Biochemist: The target is ribonuclease VapC from Actinomycetes: MIVIDNSVLVAALVGPDPLSSAIRQRLAVEQVVAPDLIDVEAASLLRGFVRSGRLTDQQADRAVAALAAFPLERVPHARLLPGIWSLRETLTAYDATYVALAVSLGATLVTGDRRLAKGAGARCVVEVIGGR

The starting nanobody, numbered sequentially like the target, is: EVQLLESGGGEVQPGGSLRLSCAASGFTEDNGFRSWYRQAPGKQREWVSVILNGPFTVYAESVKGRFTISRDNAKNTLYLQMSSLRAEDTAVYYCARGGGSILHGGTTSWGQGTLVTVKP

Structure prediction before any mutation:
């Protein structure tokens, strides 16, 4: 069981090979969990890729469909709020949502975002894919 | 400063085996990814294999079943075990480390390469 963030999910959906394929294989052997927030963040990132010319409208439409169909256990935020709030002095609420979920499950947080990894590292096990 | 140094290249007959090594310094192995690429004369550099943390590996179709990527995090060393070598495997082999955004491919560091020659 692992918790993922939008960087990992978007890289799996539209990232370049071979890394995208390796990420999809990493996710395929796990029960993958994320807060509902991941969908909104991933969609926002895909919108940015279209606006910057990195993706065509057709590529983004396919990515959004793949996002909706992705085998992922989505978790509502309400039960996470105590954990999110407890982290408010060191993390944004957005980052704290992923960390609080990983802590509550005793799960590894898998991310490609080193800022999130750094903020999470004292609270849960973090697997970083790539770096900045 | 990150440094990657490949070794283990050489000449081999078809069907032979070689083990490439990539010694790394200037960072501690983390949960990131490592990879091998190769460049044959007159061709573009192409990826060969990627390894994430743990047993998660991906291979190019042309080498699948013949090459095995591995790493030893305690020694900061990446390996490529090559077997059943063919003439088309002749290339300079490069190791690489992820250090950038995974959304853009993530590779930021390259070695200088080691030559593998498979004699006809």
């Amino acid at each position: 069981m692992i918790v993922i963030d939008n960087s990992v999910l978007v890289a799996a959906l539209v990232g370049p090979d071979p890394l995208s394929s390796a990420i999809r294989q990493r996710l395929a052997v796990e029960q993958v969990v994320a807060p509902d927030l991941i969908d909104v963040e991933a969609a926002s990132l895909l919108r940015g890729f279209v606006r910057s010319g990195r993706l065509t409208d057709q590529q983004a439409d396919r990515a959004v469909a793949a996002l909706a169909a992705f085998p992922l256990e989505r978790v509502p935020h309400a039960r996470l709020l105590p954990g999110i709030w407890s982290l408010r002095e060191t993390l944004t609420a957005y980052d704290a949502t992923y960390v609080a979920l990983a802590v509550s499950l005793g799960a590894t947080l898998v991310t490609g975002d080193r800022r999130l990894a750094k903020g999470a590292g004292a609270r849960c096990v973090v697997e970083v894919i790539g770096g900045r | 400063e990150v440094q990657l140094l490949e070794s283990g290249g050489g000449e081999v007959q078809p069907g032979g085996s070689l083990r490439l090594s990539c010694a790394a310094s200037g960072f501690t192995e983390d949960n990131g990814f490592r990879s091998w690429y190769r460049q044959a004369p007159g061709k573009q550099r192409e990826w060969v294999s990627v390894i994430l943390n743990g047993p998660f590996t991906v291979y190019a179709e042309s080498v699948k079943g013949r090459f095995t990527i591995s790493r030893d995090n305690a020694k900061n060393t990446l390996y490529l075990q090559m077997s059943s070598l063919r003439a088309e495997d002749t290339a300079v082999y490069y190791c690489a480390r992820g250090g950038g955004s995974i959304l853009h491919g993530g590779t930021t560091s390259w070695g200088q390469g080691t030559l593998v020659t498979v004699k006809p």

Structural biologist: Every structure and outcome here is a model's prediction, not an experimental measurement.

Biochemist: N31D/V58H/H104D would impair recognition of the target. True?

Structural biologist: Not true; predicted recognition improves, and this becomes the working design. Like the valine, H58 rests on target S21 and A22, but it also reaches P18 and hydrogen-bonds to Q25. D31 leaves target V126 to V128 for a salt bridge with R132, while D104 loses the hydrogen bond to target R54. The new polar pairings may outweigh that loss.

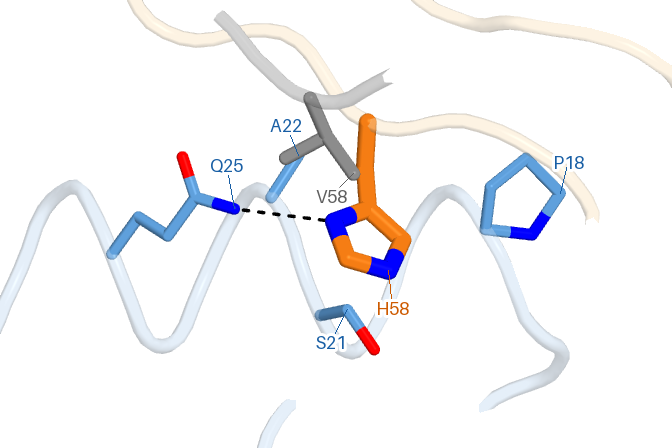
V58H beside target P18, S21, A22 and Q25, with the old side chain gray, the new one orange and target residues blue. Here and below, any dashes link polar atoms that lie close in one sampled model; the text goes by what most predictions agree on, which may be fewer bonds.

Biochemist: Does G98I/G99V/G105L make a better or a worse binder?

Structural biologist: A far worse one, by prediction, so the working design stands. In CDR3, L105 settles against target P16 and L19, but neither I98 nor V99 keeps a lasting contact, and the backbone hydrogen bond from position 99 to target R114 disappears. Replacing flexible glycines may restrict the loop's shape in this design.

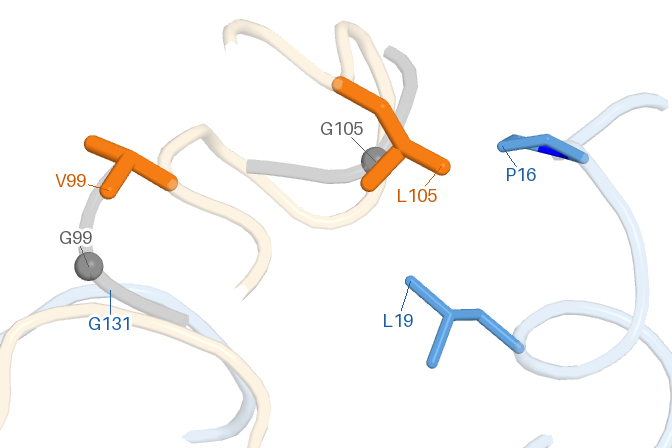
G105L and G99V with target P16, L19 and G131.

Biochemist: Does G32E/G105F improve affinity?

Structural biologist: Yes, predicted affinity improves, and both swaps are kept. Each glycine only grazes the target. E32 in CDR1 now lies against target R132, and F105 covers target V14, G15, P16 and F49. An aromatic ring plausibly suits that largely nonpolar patch, though the two contributions cannot be separated.

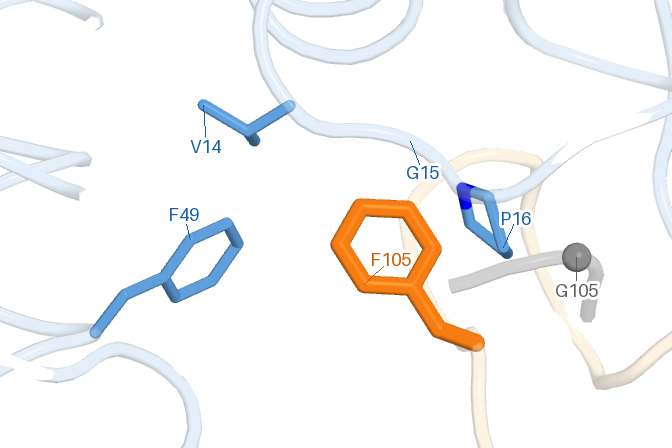
G105F, with the old binder laid onto the new pose, beside target V14, G15, P16 and F49.

Biochemist: Is the F33V/G54S/G100D version better than the working design?

Structural biologist: Yes, it is predicted to bind better and takes over. V33 retains the phenylalanine's contact with target L19 and backbone hydrogen bond to G130, while its other packing moves to I129. D100 forms a salt bridge with target R132, which the glycine only brushes, so charge pairing may contribute. S54 in CDR2 has no stable contact in this model.

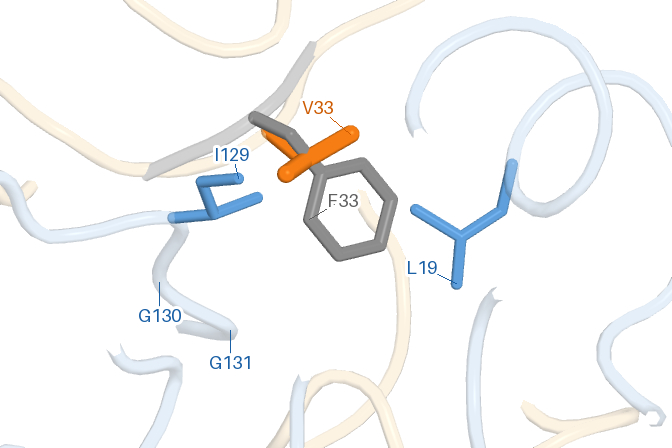
F33V with target L19, I129, G130 and G131.

Biochemist: Does E32Y/N53A/T107P cost us anything in binding?

Structural biologist: Yes, predicted binding falls sharply, and the design is dropped. In the working design, E32 leans on target R132, N53 hydrogen-bonds to the backbone of target V128, and T107 skims target R132. The variant cannot be placed reliably, so contacts cannot tell us which swap is responsible.

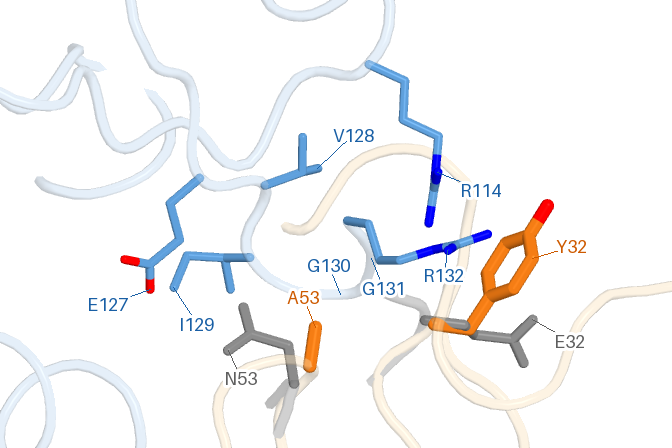
N53A and E32Y with target R114 and E127 through R132.

Biochemist: E32Y/N53A/F105L would impair recognition. True?

Structural biologist: Not true; modelled recognition improves, giving a new working design. Y32 stays against target R132. A53 exchanges the asparagine's bond to target V128 for a backbone-to-backbone bond with I129, and binder S54 gains a hydrogen bond to target E127. L105 meets target V14, F49 and L55. A small residue at 53 may help CDR2 lie along the target's strand. Evidently E32Y and N53A are acceptable in this combination, despite the previous result.

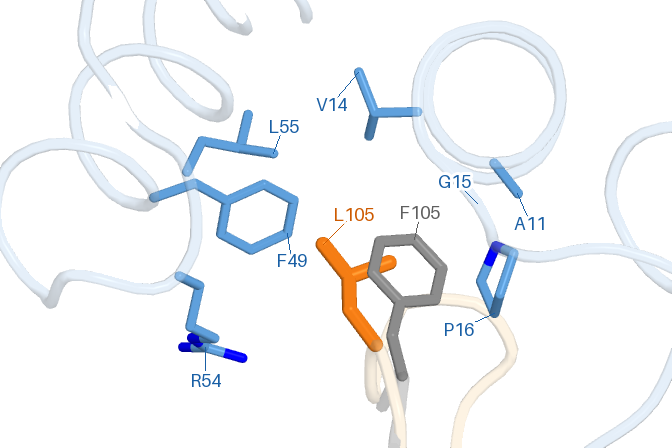
F105L with target V14, G15, P16, F49 and L55.

Biochemist: Is the binder better or worse with G98I/G99V/I102L?

Structural biologist: Neither; predicted binding is comparable, and we keep the working design. I98 reaches target P18, V99 meets target P16 and L19, and L102 retains most of the isoleucine's contacts. Losses elsewhere, including binder S54's hydrogen bond to target E127, may offset the gains. The earlier setback with G98I/G99V therefore seems to depend on context.

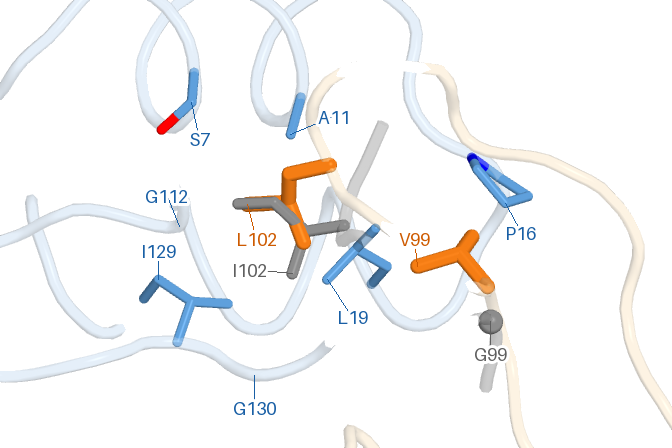
I102L and G99V with target S7, A11, P16, L19, G112 and I129.

Biochemist: Does A53N/H58N/I102L raise affinity?

Structural biologist: No, computed affinity drops steeply, so the design is set aside. N53 bonds to target V128 again, giving up the backbone pairing with I129. N58 lacks the histidine's packing against target S21 and Q25, although L102 gains a backbone bond to target G112. The whole binder shifts, and its D31 loses a backbone bond to target G131. Disturbed CDR2 anchoring is one possible cause.

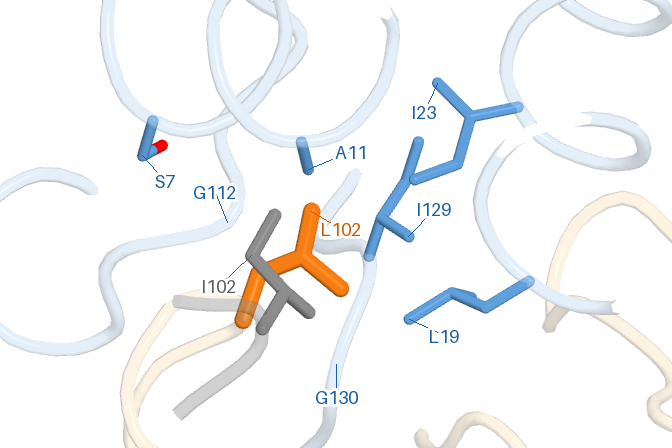
I102L with target A11, L19, I23, G112 and I129.

Biochemist: Does the S54M/F56H/L103Y version bind better than the working design?

Structural biologist: No, it is predicted to be far poorer and is discarded. With no trustworthy pose, I can only reason from the old contacts. S54 hydrogen-bonds to target E127, F56 lies on target Q25 and R26, and L103 nestles among target S7, V10, A11, L45 and F49. Methionine lacks the serine's hydroxyl, and tyrosine may be too bulky or polar for the leucine's site.

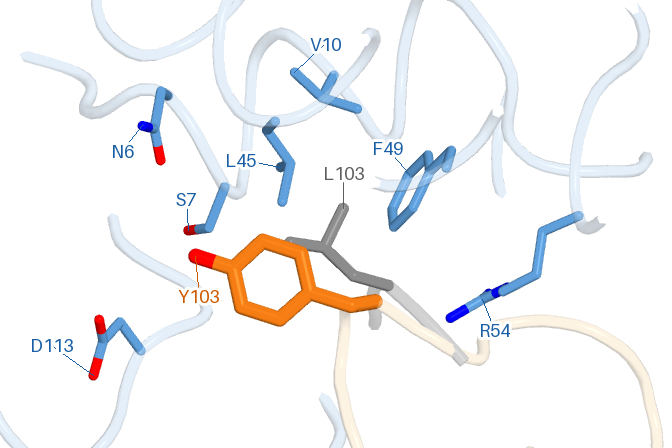
L103Y with target S7, V10, L45, F49 and R54.

Biochemist: Is there a binding cost to A53H/S54I?

Structural biologist: Yes, a large predicted one, so neither swap stays. A53 and S54 pair their backbones with target I129 and V128, and the serine also bonds to target E127. All those bonds vanish: H53 merely brushes target V128, and I54 finds no steady partner. The larger side chains probably keep CDR2 from approaching the strand.

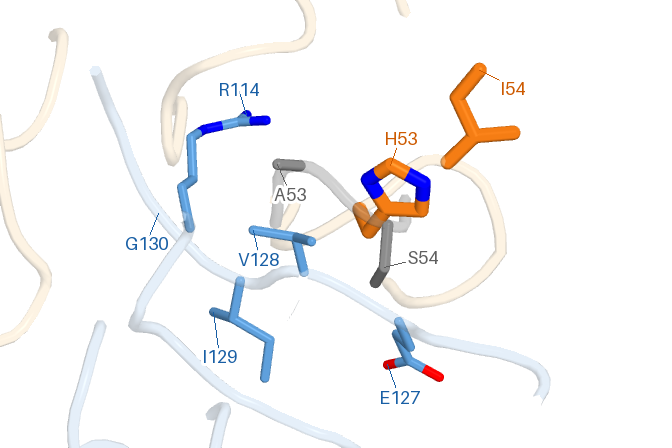
A53H and S54I with target E127, V128, I129 and G130.

Biochemist: D30S/T107P would impair recognition. True?

Structural biologist: Not true; predicted recognition stays steady, and the working design is unchanged. Binder position 30 only grazes target R114 with either side chain, and 107 has no lasting contact before or after. Their peripheral location may explain the tolerance, and proline at 107 is evidently not always harmful.

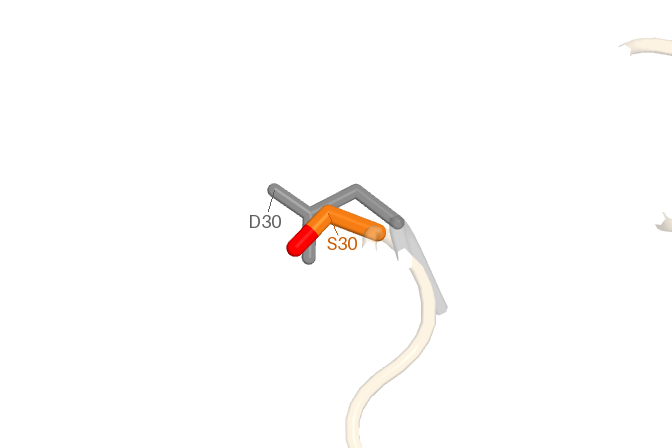
D30S, with no target residue near enough to draw.

Biochemist: Does H58A/I102W/G106M give a better or a worse binder?

Structural biologist: A much worse one in the prediction, so we stay with the working design. I102 fits among target S7, A11, L19, G112, I129 and G130. W102 keeps only S7 and G112 from that set and meets target L45 and D113 instead, suggesting that the ring is too large for the site. A58 loses the histidine's contact with target S21, while M106 rests against target P16. Any of the three swaps could share in the loss.

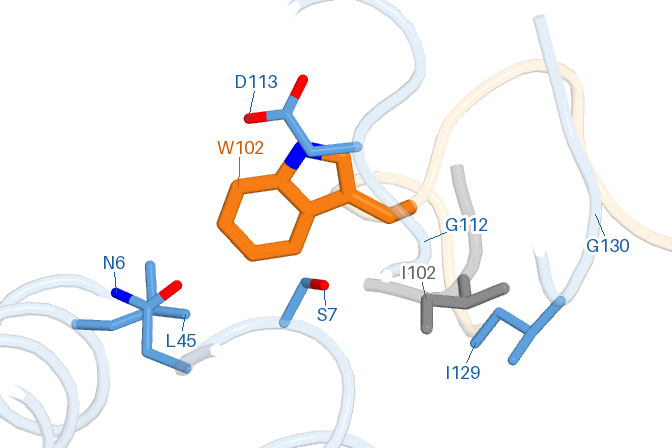
I102W with target S7, L45, G112, D113, I129 and G130.

Biochemist: Does P55G/I102L/T107P improve affinity?

Structural biologist: Yes, predicted affinity improves, and this becomes the working design. L102 occupies the isoleucine's site among target S7, A11, L19, G112 and I129, without the G130 contact. Positions 55 and 107 have no steady partners either way. Elsewhere, binder H58 gains a hydrogen bond to target S21, and the binder's L103 backbone gains one to target R54. The swapped residues' contacts do not explain the gain; altered loop shape might.

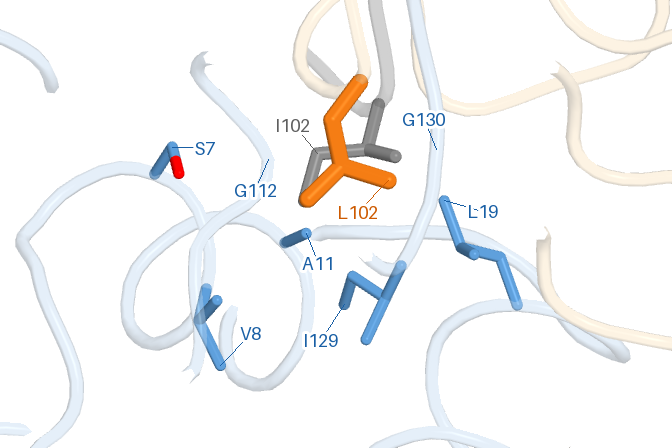
I102L with target S7, A11, L19, G112, I129 and G130.

Biochemist: Is the D31W/L52V/A53Y version a better binder than the working design?

Structural biologist: No, it is computed to be far poorer, and we leave it behind. D31 makes a salt bridge with target R114 and a backbone bond with G131, while binder L52 and A53 both lie against target I129. The variant has no dependable placement. Tryptophan removes the negative charge, and tyrosine at 53 may crowd the backbone pairing, but either explanation is an inference.

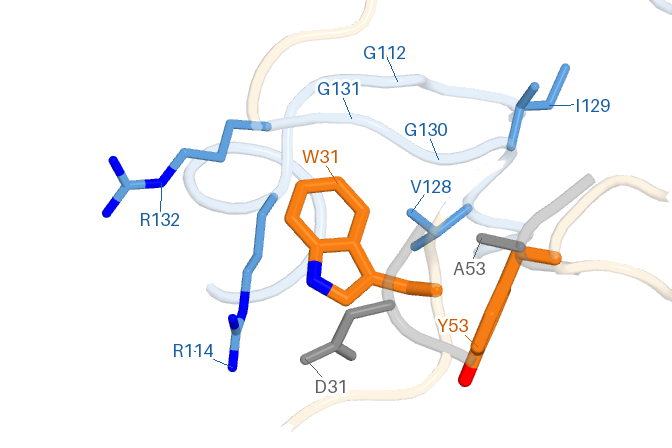
D31W and A53Y with target R114 and V128 through R132.

Biochemist: Does H58F/D104Q/L105W cost any binding?

Structural biologist: Yes, a great deal in the model, so the working design holds. H58 hydrogen-bonds to target S21, D104 just skims target R54, and L105 tucks against target A11, V14 and G15. The new contacts are too uncertain to describe. Phenylalanine cannot make the histidine's hydrogen bond, and tryptophan may overfill a patch that accepts leucine or phenylalanine.

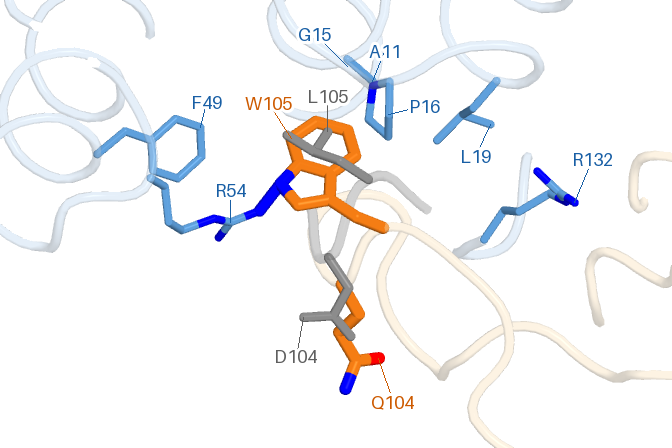
L105W and D104Q with target A11, G15, P16, F49 and R54.

Biochemist: F56H/L102G/L105S would impair recognition. True?

Structural biologist: True; predicted recognition is severely impaired, and none of the swaps is kept. F56 covers target A22, Q25 and R26, L102 reaches target L19 and I129, and L105 sits beside target V14. No convincing complex emerges for the variant. Glycine and serine strip much of the nonpolar surface from CDR3, a plausible cause, although the more polar ring at 56 may also matter.

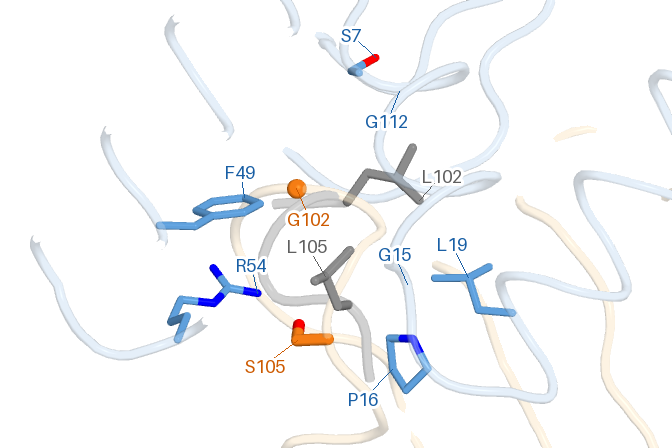
L102G and L105S with target S7, G15, L19, F49 and G112.

Biochemist: Is the binder better or worse with D31E/V50Y/L52E?

Structural biologist: Far worse, by prediction, and the working design remains. D31 pairs with target R114, V50 touches target P18, and L52 leans on target I129. The model cannot settle on a pose for the variant. Glutamate at 31 keeps the charge but lengthens the reach, tyrosine may crowd target P18, and E52 would put a charge against a nonpolar side chain.

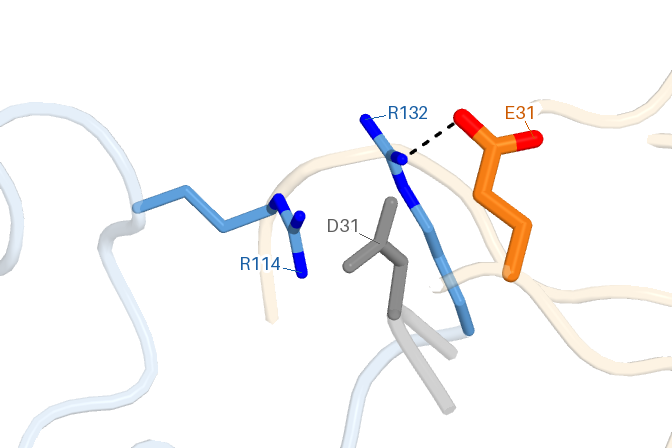
D31E with target R114 and R132.

Biochemist: Which design is best overall?

Structural biologist: The working design reached with P55G/I102L/T107P, which is predicted to bind far better than the start and has a confidently modelled interface. It carries N31D/G32Y/F33V in CDR1, N53A/G54S/P55G/V58H in CDR2, and G100D/I102L/H104D/G105L/T107P in CDR3.

Its sequence is: EVQLLESGGGEVQPGGSLRLSCAASGFTEDDYVRSWYRQAPGKQREWVSVILASGFTHYAESVKGRFTISRDNAKNTLYLQMSSLRAEDTAVYYCARGGDSLLDLGPTSWGQGTLVTVKP

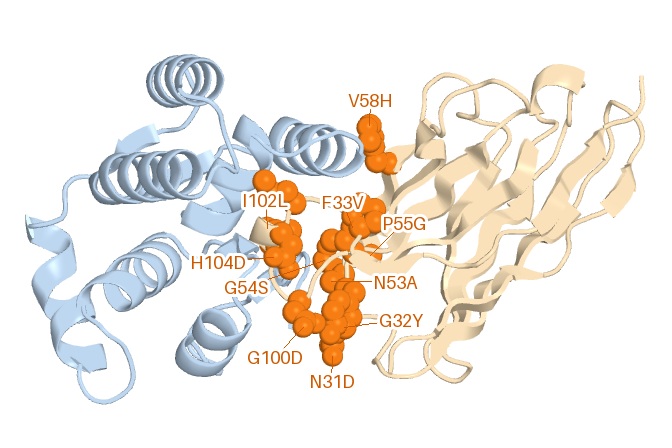
The whole final complex, with the target pale blue, the binder pale orange and side chains that differ from the start as orange spheres.

Biochemist: What does this target want from a binder?

Structural biologist: The predictions favor medium-sized nonpolar side chains in CDR3: leucine or isoleucine at 102 against target A11, L19 and I129, leucine at 103 against target V10 and L45, and leucine or phenylalanine at 105 beside target V14.

In CDR2, they favor small residues at 53 and 54, whose backbones pair with target I129 and V128, with serine also bonding to target E127. Nonpolar side chains at 50 and 52 cover target P18 and I129, while phenylalanine at 56 and histidine at 58 lie along the target helix from S21 to R26. Aspartate at binder 31 complements target R114, and binder Y32 and D100 meet target R132.

The designs predicted to fare worst include those that put bulk at 53 and 54, force large rings into 102 or 103, strip the CDR3 leucines, put a charge at 52 or replace H58. Since every design combines several swaps, these preferences are inferences, and the same swap can fare differently in different company.